A histidine on a helix of HupE, a hydrogenase accessory protein from Gammaproteobacteria, marks this binding site: three aromatic side chains of the starting 93-residue minibinder gather around it. Every structure here is modelled, and every effect on binding is a prediction, not a measurement.

Target sequence: MSTGLSQIGVRVVDAKTGNVPLLLTEIRHAVERLLDSGETHVIDLLALPLAPGEDKRIEQALGRGEASARVDALGPSEFQETAFAGVWLVTHFNAAGEIVGRFVEIAPVPEILQAPEADIRDGLRRLADALSGVNDAQ

Starting binder: GMSYKEEILERLEELADIILRLKSEGGVSVEIWVFFGEDDSVLFYIYLYDKDGDSESDKLPFPPDDDVDDIVKRLREAILELFEKLRAKKARR

The predicted pose of the binder on its target:
């Protein structure tokens, strides 16, 4: 059935192996682009047709690296470097502790961890105010 | 007779003409991964690359029992869009 398909580069992913080989292939391609041009990439894990238990198999395949971060906003967000540098597992929770977003992000540092310029400018204004308060008290 | 999965796989062979043309005339290789969900959903991952290592990719999910004619049409469009993105990227270099 699919013999002609393989000759033109079409591959059917075996249902028994699930999404892990496809995910790792997409990650590899994204890492190659990151190195070549600095292009980043995000893979939405919740949009994948995951079989039961496949989320754990994905975590196991990705492993854990040295860096992690947690950001507390309208719900906590966790960022875990995988065993592959530049590949991050990002999990967003709601206030009830339920996962509402799960991503693999290919970047040197996940984008949301970088302060937007607007926030930096606001921080500068607040810093200036703080300095004025110190000077006034003296 | 033919199952939805079998129909999709048979219709994917129609992509041979564009895939081979992009290779021979465009110098670009096309790889497509197809994942069938348990509920007849289908996910396509399309990867275009050239000999210099430049690449573009896209992912196209389809709900259960979507129209196979539309799936093939969307795949052709995606391949061509990725080819243009790849060419545009190379032109800037």
């Amino acid at each position: 059935m699919s013999t002609g398909l393989s000759q033109i580069g079409v591959r059917v992913v075996d249902a028994k192996t699930g999404n892990v080989p496809l995910l790792l292939t997409e990650i590899r391609h994204a890492v190659e682009r990151l190195l070549d041009s600095g292009e980043t990439h995000v893979i939405d894990l919740l949009a994948l047709p995951l079989a039961p238990g496949e989320d754990k198999r994905i975590e196991q395949a990705l492993g854990r690296g040295e860096a992690s971060a947690r950001v507390d906003a309208l719900g906590p967000s966790e960022f875990q470097e995988t065993a592959f540098a530049g590949v991050w597992l990002v999990t967003h929770f709601n206030a009830a502790g339920e996962i509402v977003g799960r991503f693999v992000e290919i970047a040197p540092v996940p984008e949301i961890l970088q302060a937007p310029e607007a926030d930096i400018r606001d921080g500068l204004r607040r810093l200036a105010d703080a300095l004025s308060g110190v000077n006034d008290a003296q | 007779g033919m199952s939805y999965k079998e129909e999709i796989l048979e219709r994917l062979e129609e992509l041979a003409d564009i895939i081979l043309r992009l290779k021979s005339e465009g110098g670009v290789s096309v790889e497509i991964w197809v994942f069938f969900g348990e509920d007849d959903s289908v996910l396509f991952y399309i990867y275009l690359y050239d000999k210099d290592g430049d690449s573009e990719s896209d992912k196209l999910p389809f709900p259960p029992d979507d129209d196979v004619d539309d799936i093939v049409k969307r795949l052709r469009e995606a391949i061509l869009e990725l080819f243009e993105k790849l060419r545009a990227k190379k032109a800037r270099r």

That histidine, target H29, shares a helical face with target L22, E26 and R33, which the binder's sheet covers. The binder's first strand pairs with the target backbone from G9 to V13, and its first helix rests on target L5 and I8. Below, residues belong to the binder unless assigned to the target.

## Mutant 1: A16S and K59Y

Carrying A16S and K59Y, the design is predicted to bind more weakly than the starting binder, which remains the current lead. S16 still meets target I8. On the third strand, Y59 reaches target L22 but replaces a salt bridge to target E26 with a hydrogen bond. Losing that charge pair may contribute.

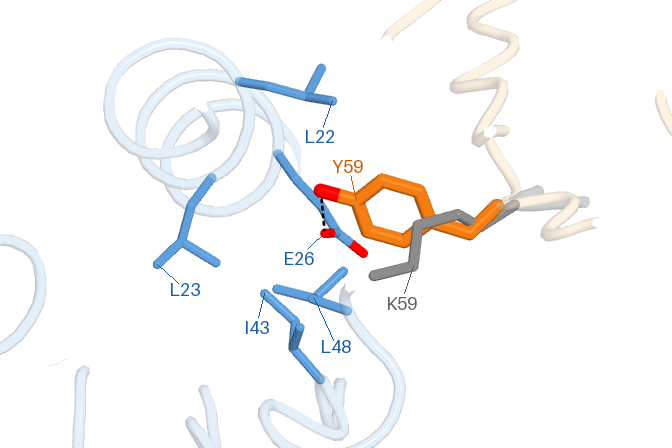
K59Y, with the old side chain gray, the new one orange, and target residues including L22 and E26 blue. Each close-up shows one of several predicted models, with close polar atoms joined by dashes; some don't hold up in repeat predictions, and the text doesn't count them.

## Mutant 2: W33L and P61Y

For the W33L and P61Y mutant, predicted affinity rises. On the first strand, the smaller L33 keeps target R11 and T25 but gives up target V13, L22 and H29. On the third, Y61 reaches target P49, where proline made no steady contact. This added packing may outweigh the losses, and both changes are kept.

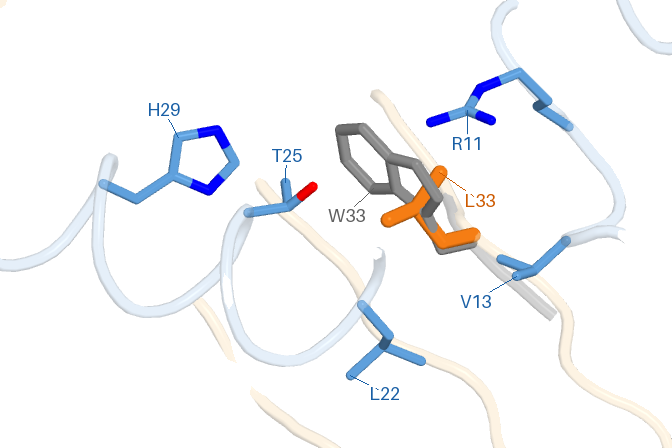
W33L beside target R11, V13, L22, T25 and H29.

## Mutant 3: F35A and S57D

By the model's reckoning, F35A with S57D makes a stronger binder than the current lead. A35 only grazes target V13, G18 and N19, against which phenylalanine lay. D57 turns a hydrogen bond to target R33 into a salt bridge, plausibly worth more than any repulsion from nearby target E26. Both changes carry forward.

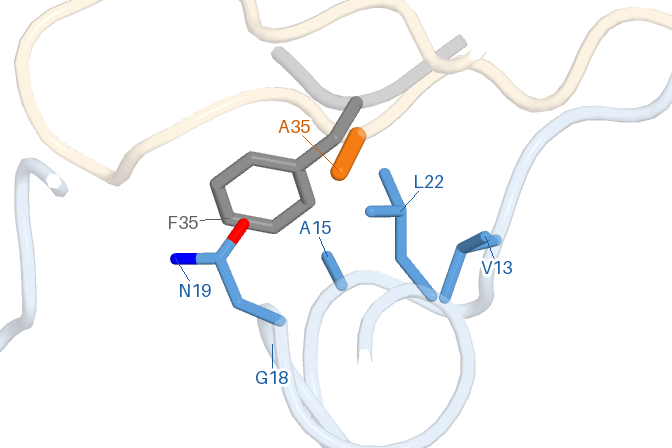
F35A beside target V13, G18, N19 and L22.

## Mutant 4: Y47H and K59R

Y47H and K59R, evaluated together, hurt predicted binding. On the second strand, H47 lies against target H29 as tyrosine did. R59 keeps the salt bridge to target E26 but no longer packs against that residue, so charge alone may not suffice. Neither change is kept.

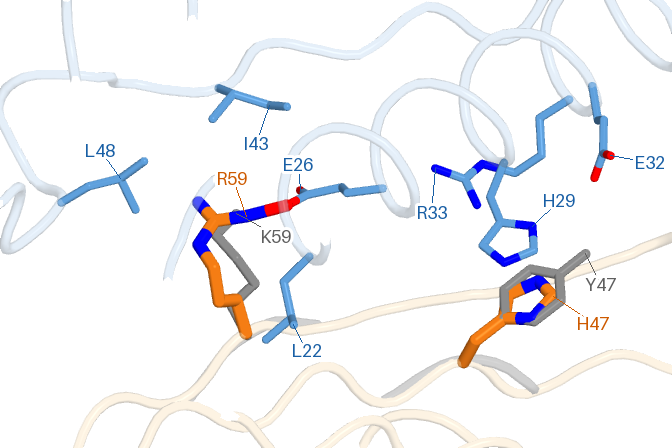
K59R and Y47H with target E26, H29 and L48.

## Mutant 5: D58R and K59R

The mutant carrying D58R and K59R is computed to bind less well than the current lead. Position 58 has no steady target contact before or after, while R59 again loses packing against target E26. The repetition casts suspicion on K59R without isolating it, and the lead stands.

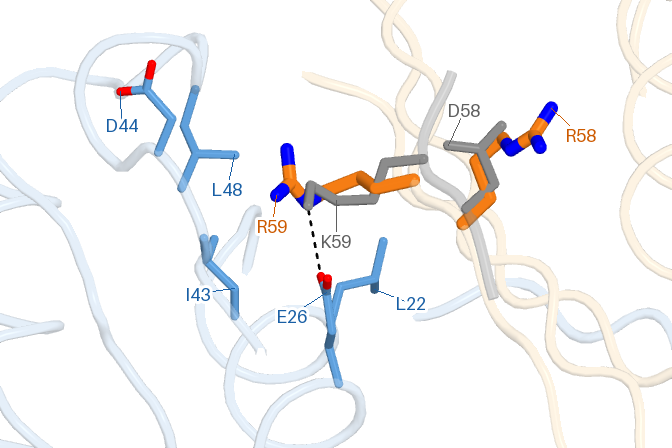
K59R and D58R with target E26 and L48.

## Mutant 6: I19Y, V34F and L43M

Introducing I19Y, V34F and L43M lowers predicted affinity. Y19 retains target I8 and M43 adds target P49, but F34 loses a backbone hydrogen bond to target R11. L9 and A16 also lose their target contacts, suggesting that added bulk unsettles the first helix. All three changes are dropped.

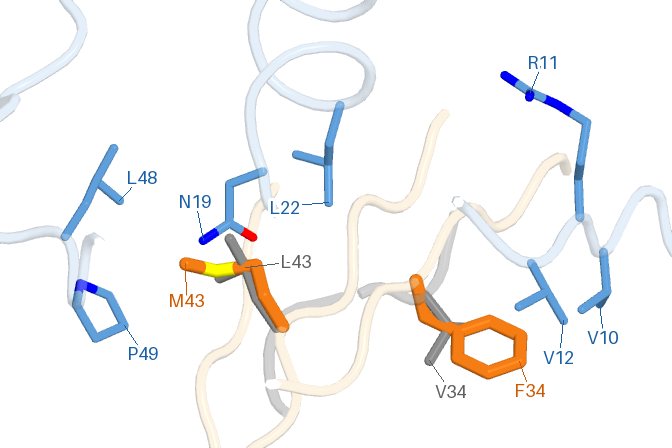
V34F and L43M with target R11, V12, L22 and P49.

## Mutant 7: G37M and L43P

With G37M and L43P, the design is expected to be a stronger binder than the current lead. M37 gives a loop a new contact with target G18, which A35 now also meets. On the second strand, P43 keeps target L22 and adds target N19. Closer packing over this patch may explain the gain, and both changes stay.

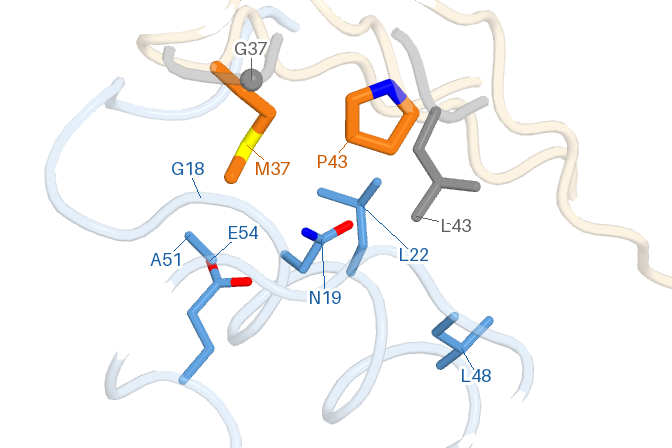
L43P and G37M with target G18, N19 and L22.

## Mutant 8: A35I, F36Y and Y61F

For A35I, F36Y and Y61F together, modelled affinity falls sharply. I35 adds target V13 and L22, Y36 gains backbone hydrogen bonds, and F61 keeps its partners. However, P43 loses target N19 and L22, and L33 loses target T25. New contacts may come at the expense of better ones, and the lead is unchanged.

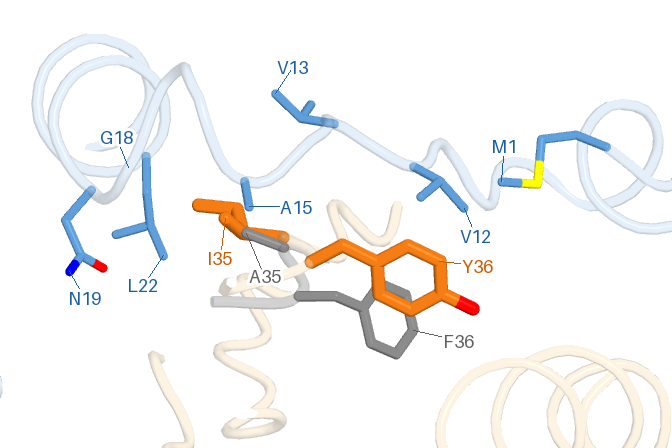
F36Y and A35I with target V12, V13, A15, G18 and L22.

## Mutant 9: L33F and Y45F

The model rates the L33F and Y45F mutant a far weaker binder than the current lead. F33 trades target L22 for target H29. F45 preserves tyrosine's packing but, lacking the hydroxyl, loses its hydrogen bond to target H29. A35, P43 and K59 also shed contacts, perhaps because the sheet sits differently. Both changes are discarded.

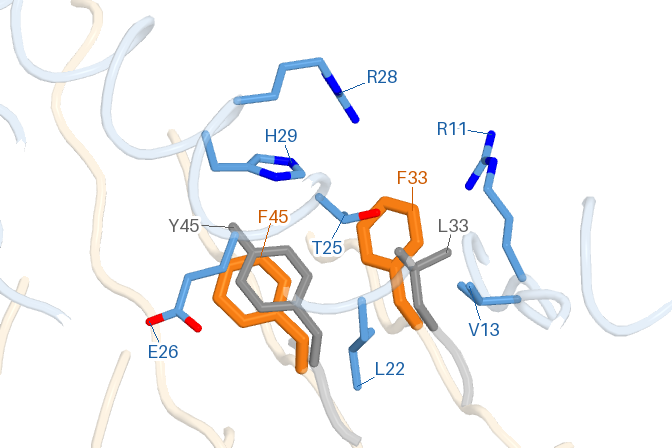
L33F and Y45F with target L22, T25 and H29.

## Mutant 10: A16S, V34F and Y45E

Evaluated as a set, A16S, V34F and Y45E greatly hurt predicted binding. S16 retains target I8, and F34 keeps the strand pairing this time. E45 loses packing against target T25, E26 and H29 and brings a negative charge near target E26, making it a likely contributor. The lead stands.

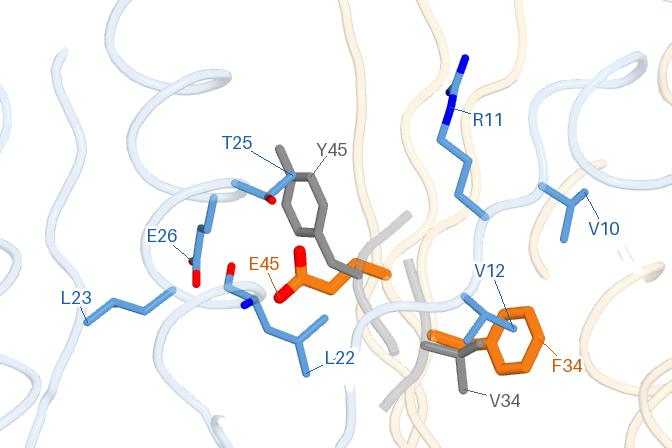
V34F and Y45E with target R11, V12, L22 and E26.

## Mutant 11: A16V and Y45R

Computed binding for the mutant carrying A16V and Y45R is far weaker than for the current lead. V16 still touches target I8, while R45 keeps only target L22. Neither charge tried at position 45 reproduces tyrosine's broad contact, suggesting that the flat ring matters. Neither change is kept.

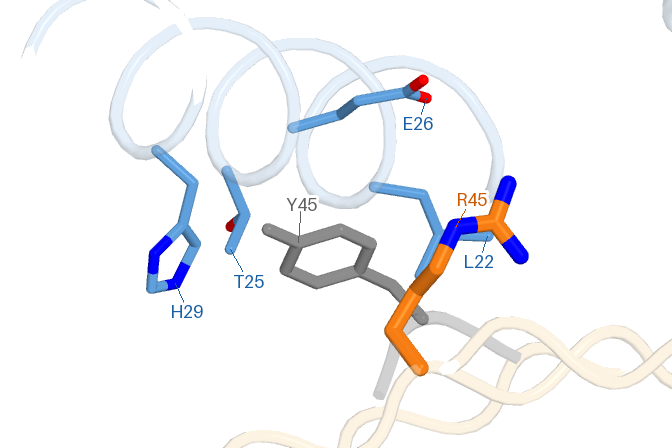
Y45R with target L22, T25, E26 and H29.

## Mutant 12: E13T and P43Y

Introducing E13T and P43Y reduces expected affinity. T13 retains target L5, Y43 retains target N19 and L22, and A35 shifts from target G18 to target L22. These contacts offer no clear explanation, and both changes are dropped.

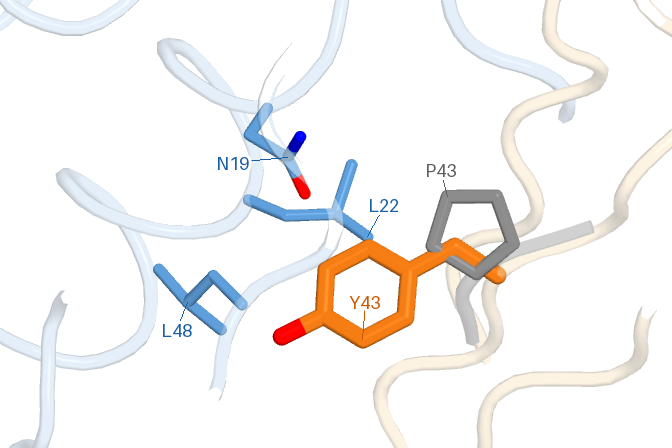
P43Y with target N19, L22 and L48.

## Mutant 13: P43K and K59R

Carrying P43K and K59R, the design is predicted to bind far more weakly than the current lead. K43 hydrogen-bonds to target N19 and the backbone of target P49 but leaves target L22. R59 keeps all of lysine's contacts here, so lost hydrophobic packing at position 43 is a plausible cost. The lead remains.

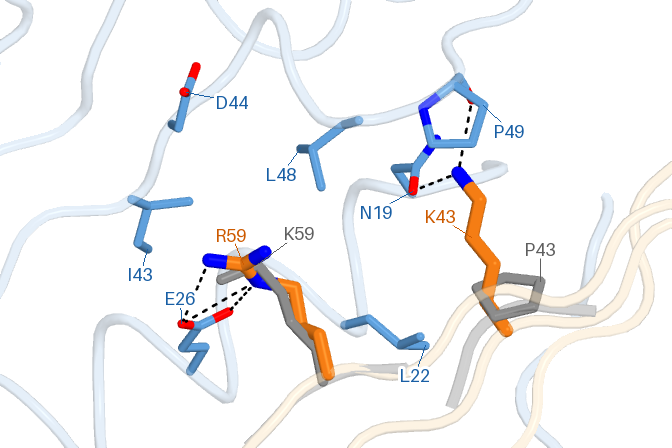
K59R and P43K with target N19, L22, E26 and P49.

## Mutant 14: E13Q, P43I and D57Q

For the E13Q, P43I and D57Q mutant, predicted affinity drops steeply. Q13 adds target M1, but I43 leaves target N19 and L22 for target P49, and A35 and M37 lose target G18. Neutral Q57 hydrogen-bonds to target R33 in place of the salt bridge. Any of these losses could matter, and nothing is kept.

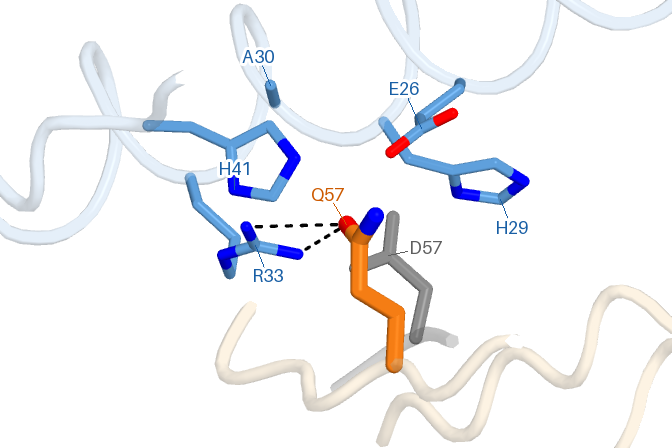
D57Q with target E26, H29 and R33.

## Mutant 15: E7R, Y47H and Y49K

By the model's estimate, E7R, Y47H and Y49K give a stronger binder than the current lead. H47 and E31 gain hydrogen bonds to target H29, while Y45 loses its own. K49 only brushes target E32, and R7 makes no steady contact. The rearranged hydrogen bonds may help, as may positive charge near an acidic surface. All three changes are kept.

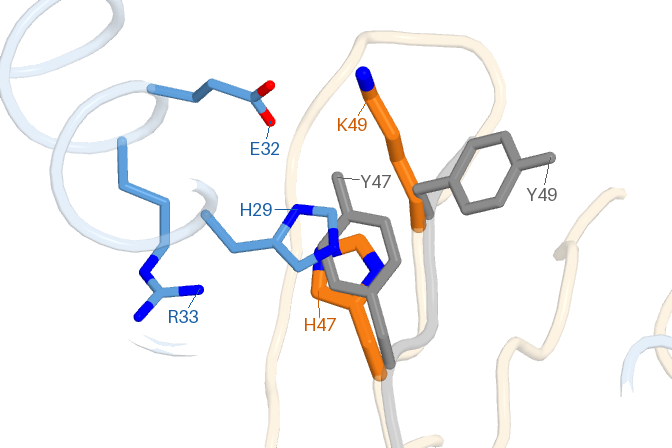
Y47H and Y49K with target H29, E32 and R33.

## Mutant 16: V34A and F36I

V34A and F36I together neither help nor hurt predicted binding appreciably. Both smaller side chains largely withdraw from target V12, yet A34 keeps its backbone hydrogen bonds to target R11 and V13. Strand pairing may matter more here than side-chain packing. The lead stays as it is.

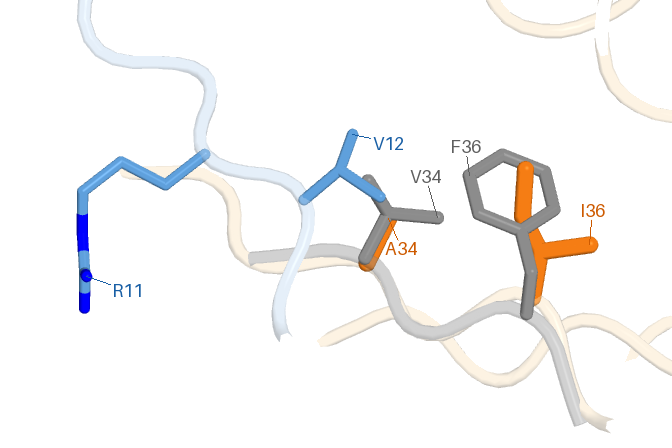
V34A and F36I with target R11 and V12.

## The resulting design

The best design is mutant 15, which carries E7R, W33L, F35A, G37M, L43P, Y47H, Y49K, S57D and P61Y. It is predicted to bind far better than the start, with a confidently modelled interface.

Final binder: GMSYKERILERLEELADIILRLKSEGGVSVEILVAFMEDDSVPFYIHLKDKDGDSEDDKLYFPPDDDVDDIVKRLREAILELFEKLRAKKARR

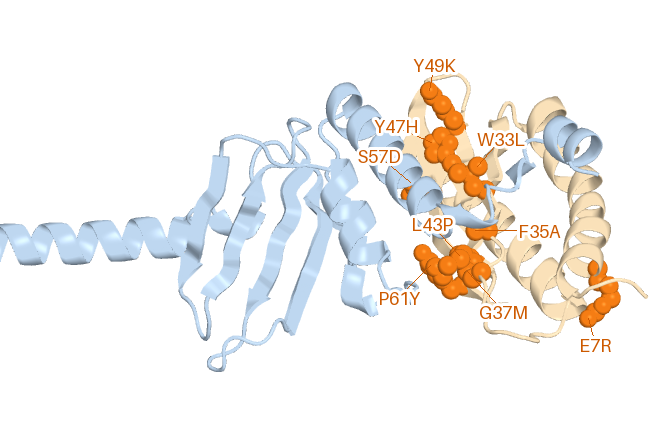
The final complex, with the target pale blue, the binder pale orange, and side chains that differ from the start as orange spheres.

Every mutant combines changes, so preferences at single positions are inferences. The predictions favor a strand paired to the target through I32 and V34, beside a helix covering target L5 and I8. They favor leucine at 33, alanine at 35, methionine at 37 and proline at 43, fitted around target G18, N19 and L22.

Along the target helix, they favor tyrosine at 45 for broad packing and hydrogen-bonding partners such as E31 and H47 for target H29. Aspartate at 57 and lysine at 59 complement target R33 and E26 respectively, while tyrosine at 61 covers target L48 and P49. The predictions disfavor designs with aromatic bulk at 33 to 35, a charge at 45, or replacements for P43, D57 or K59.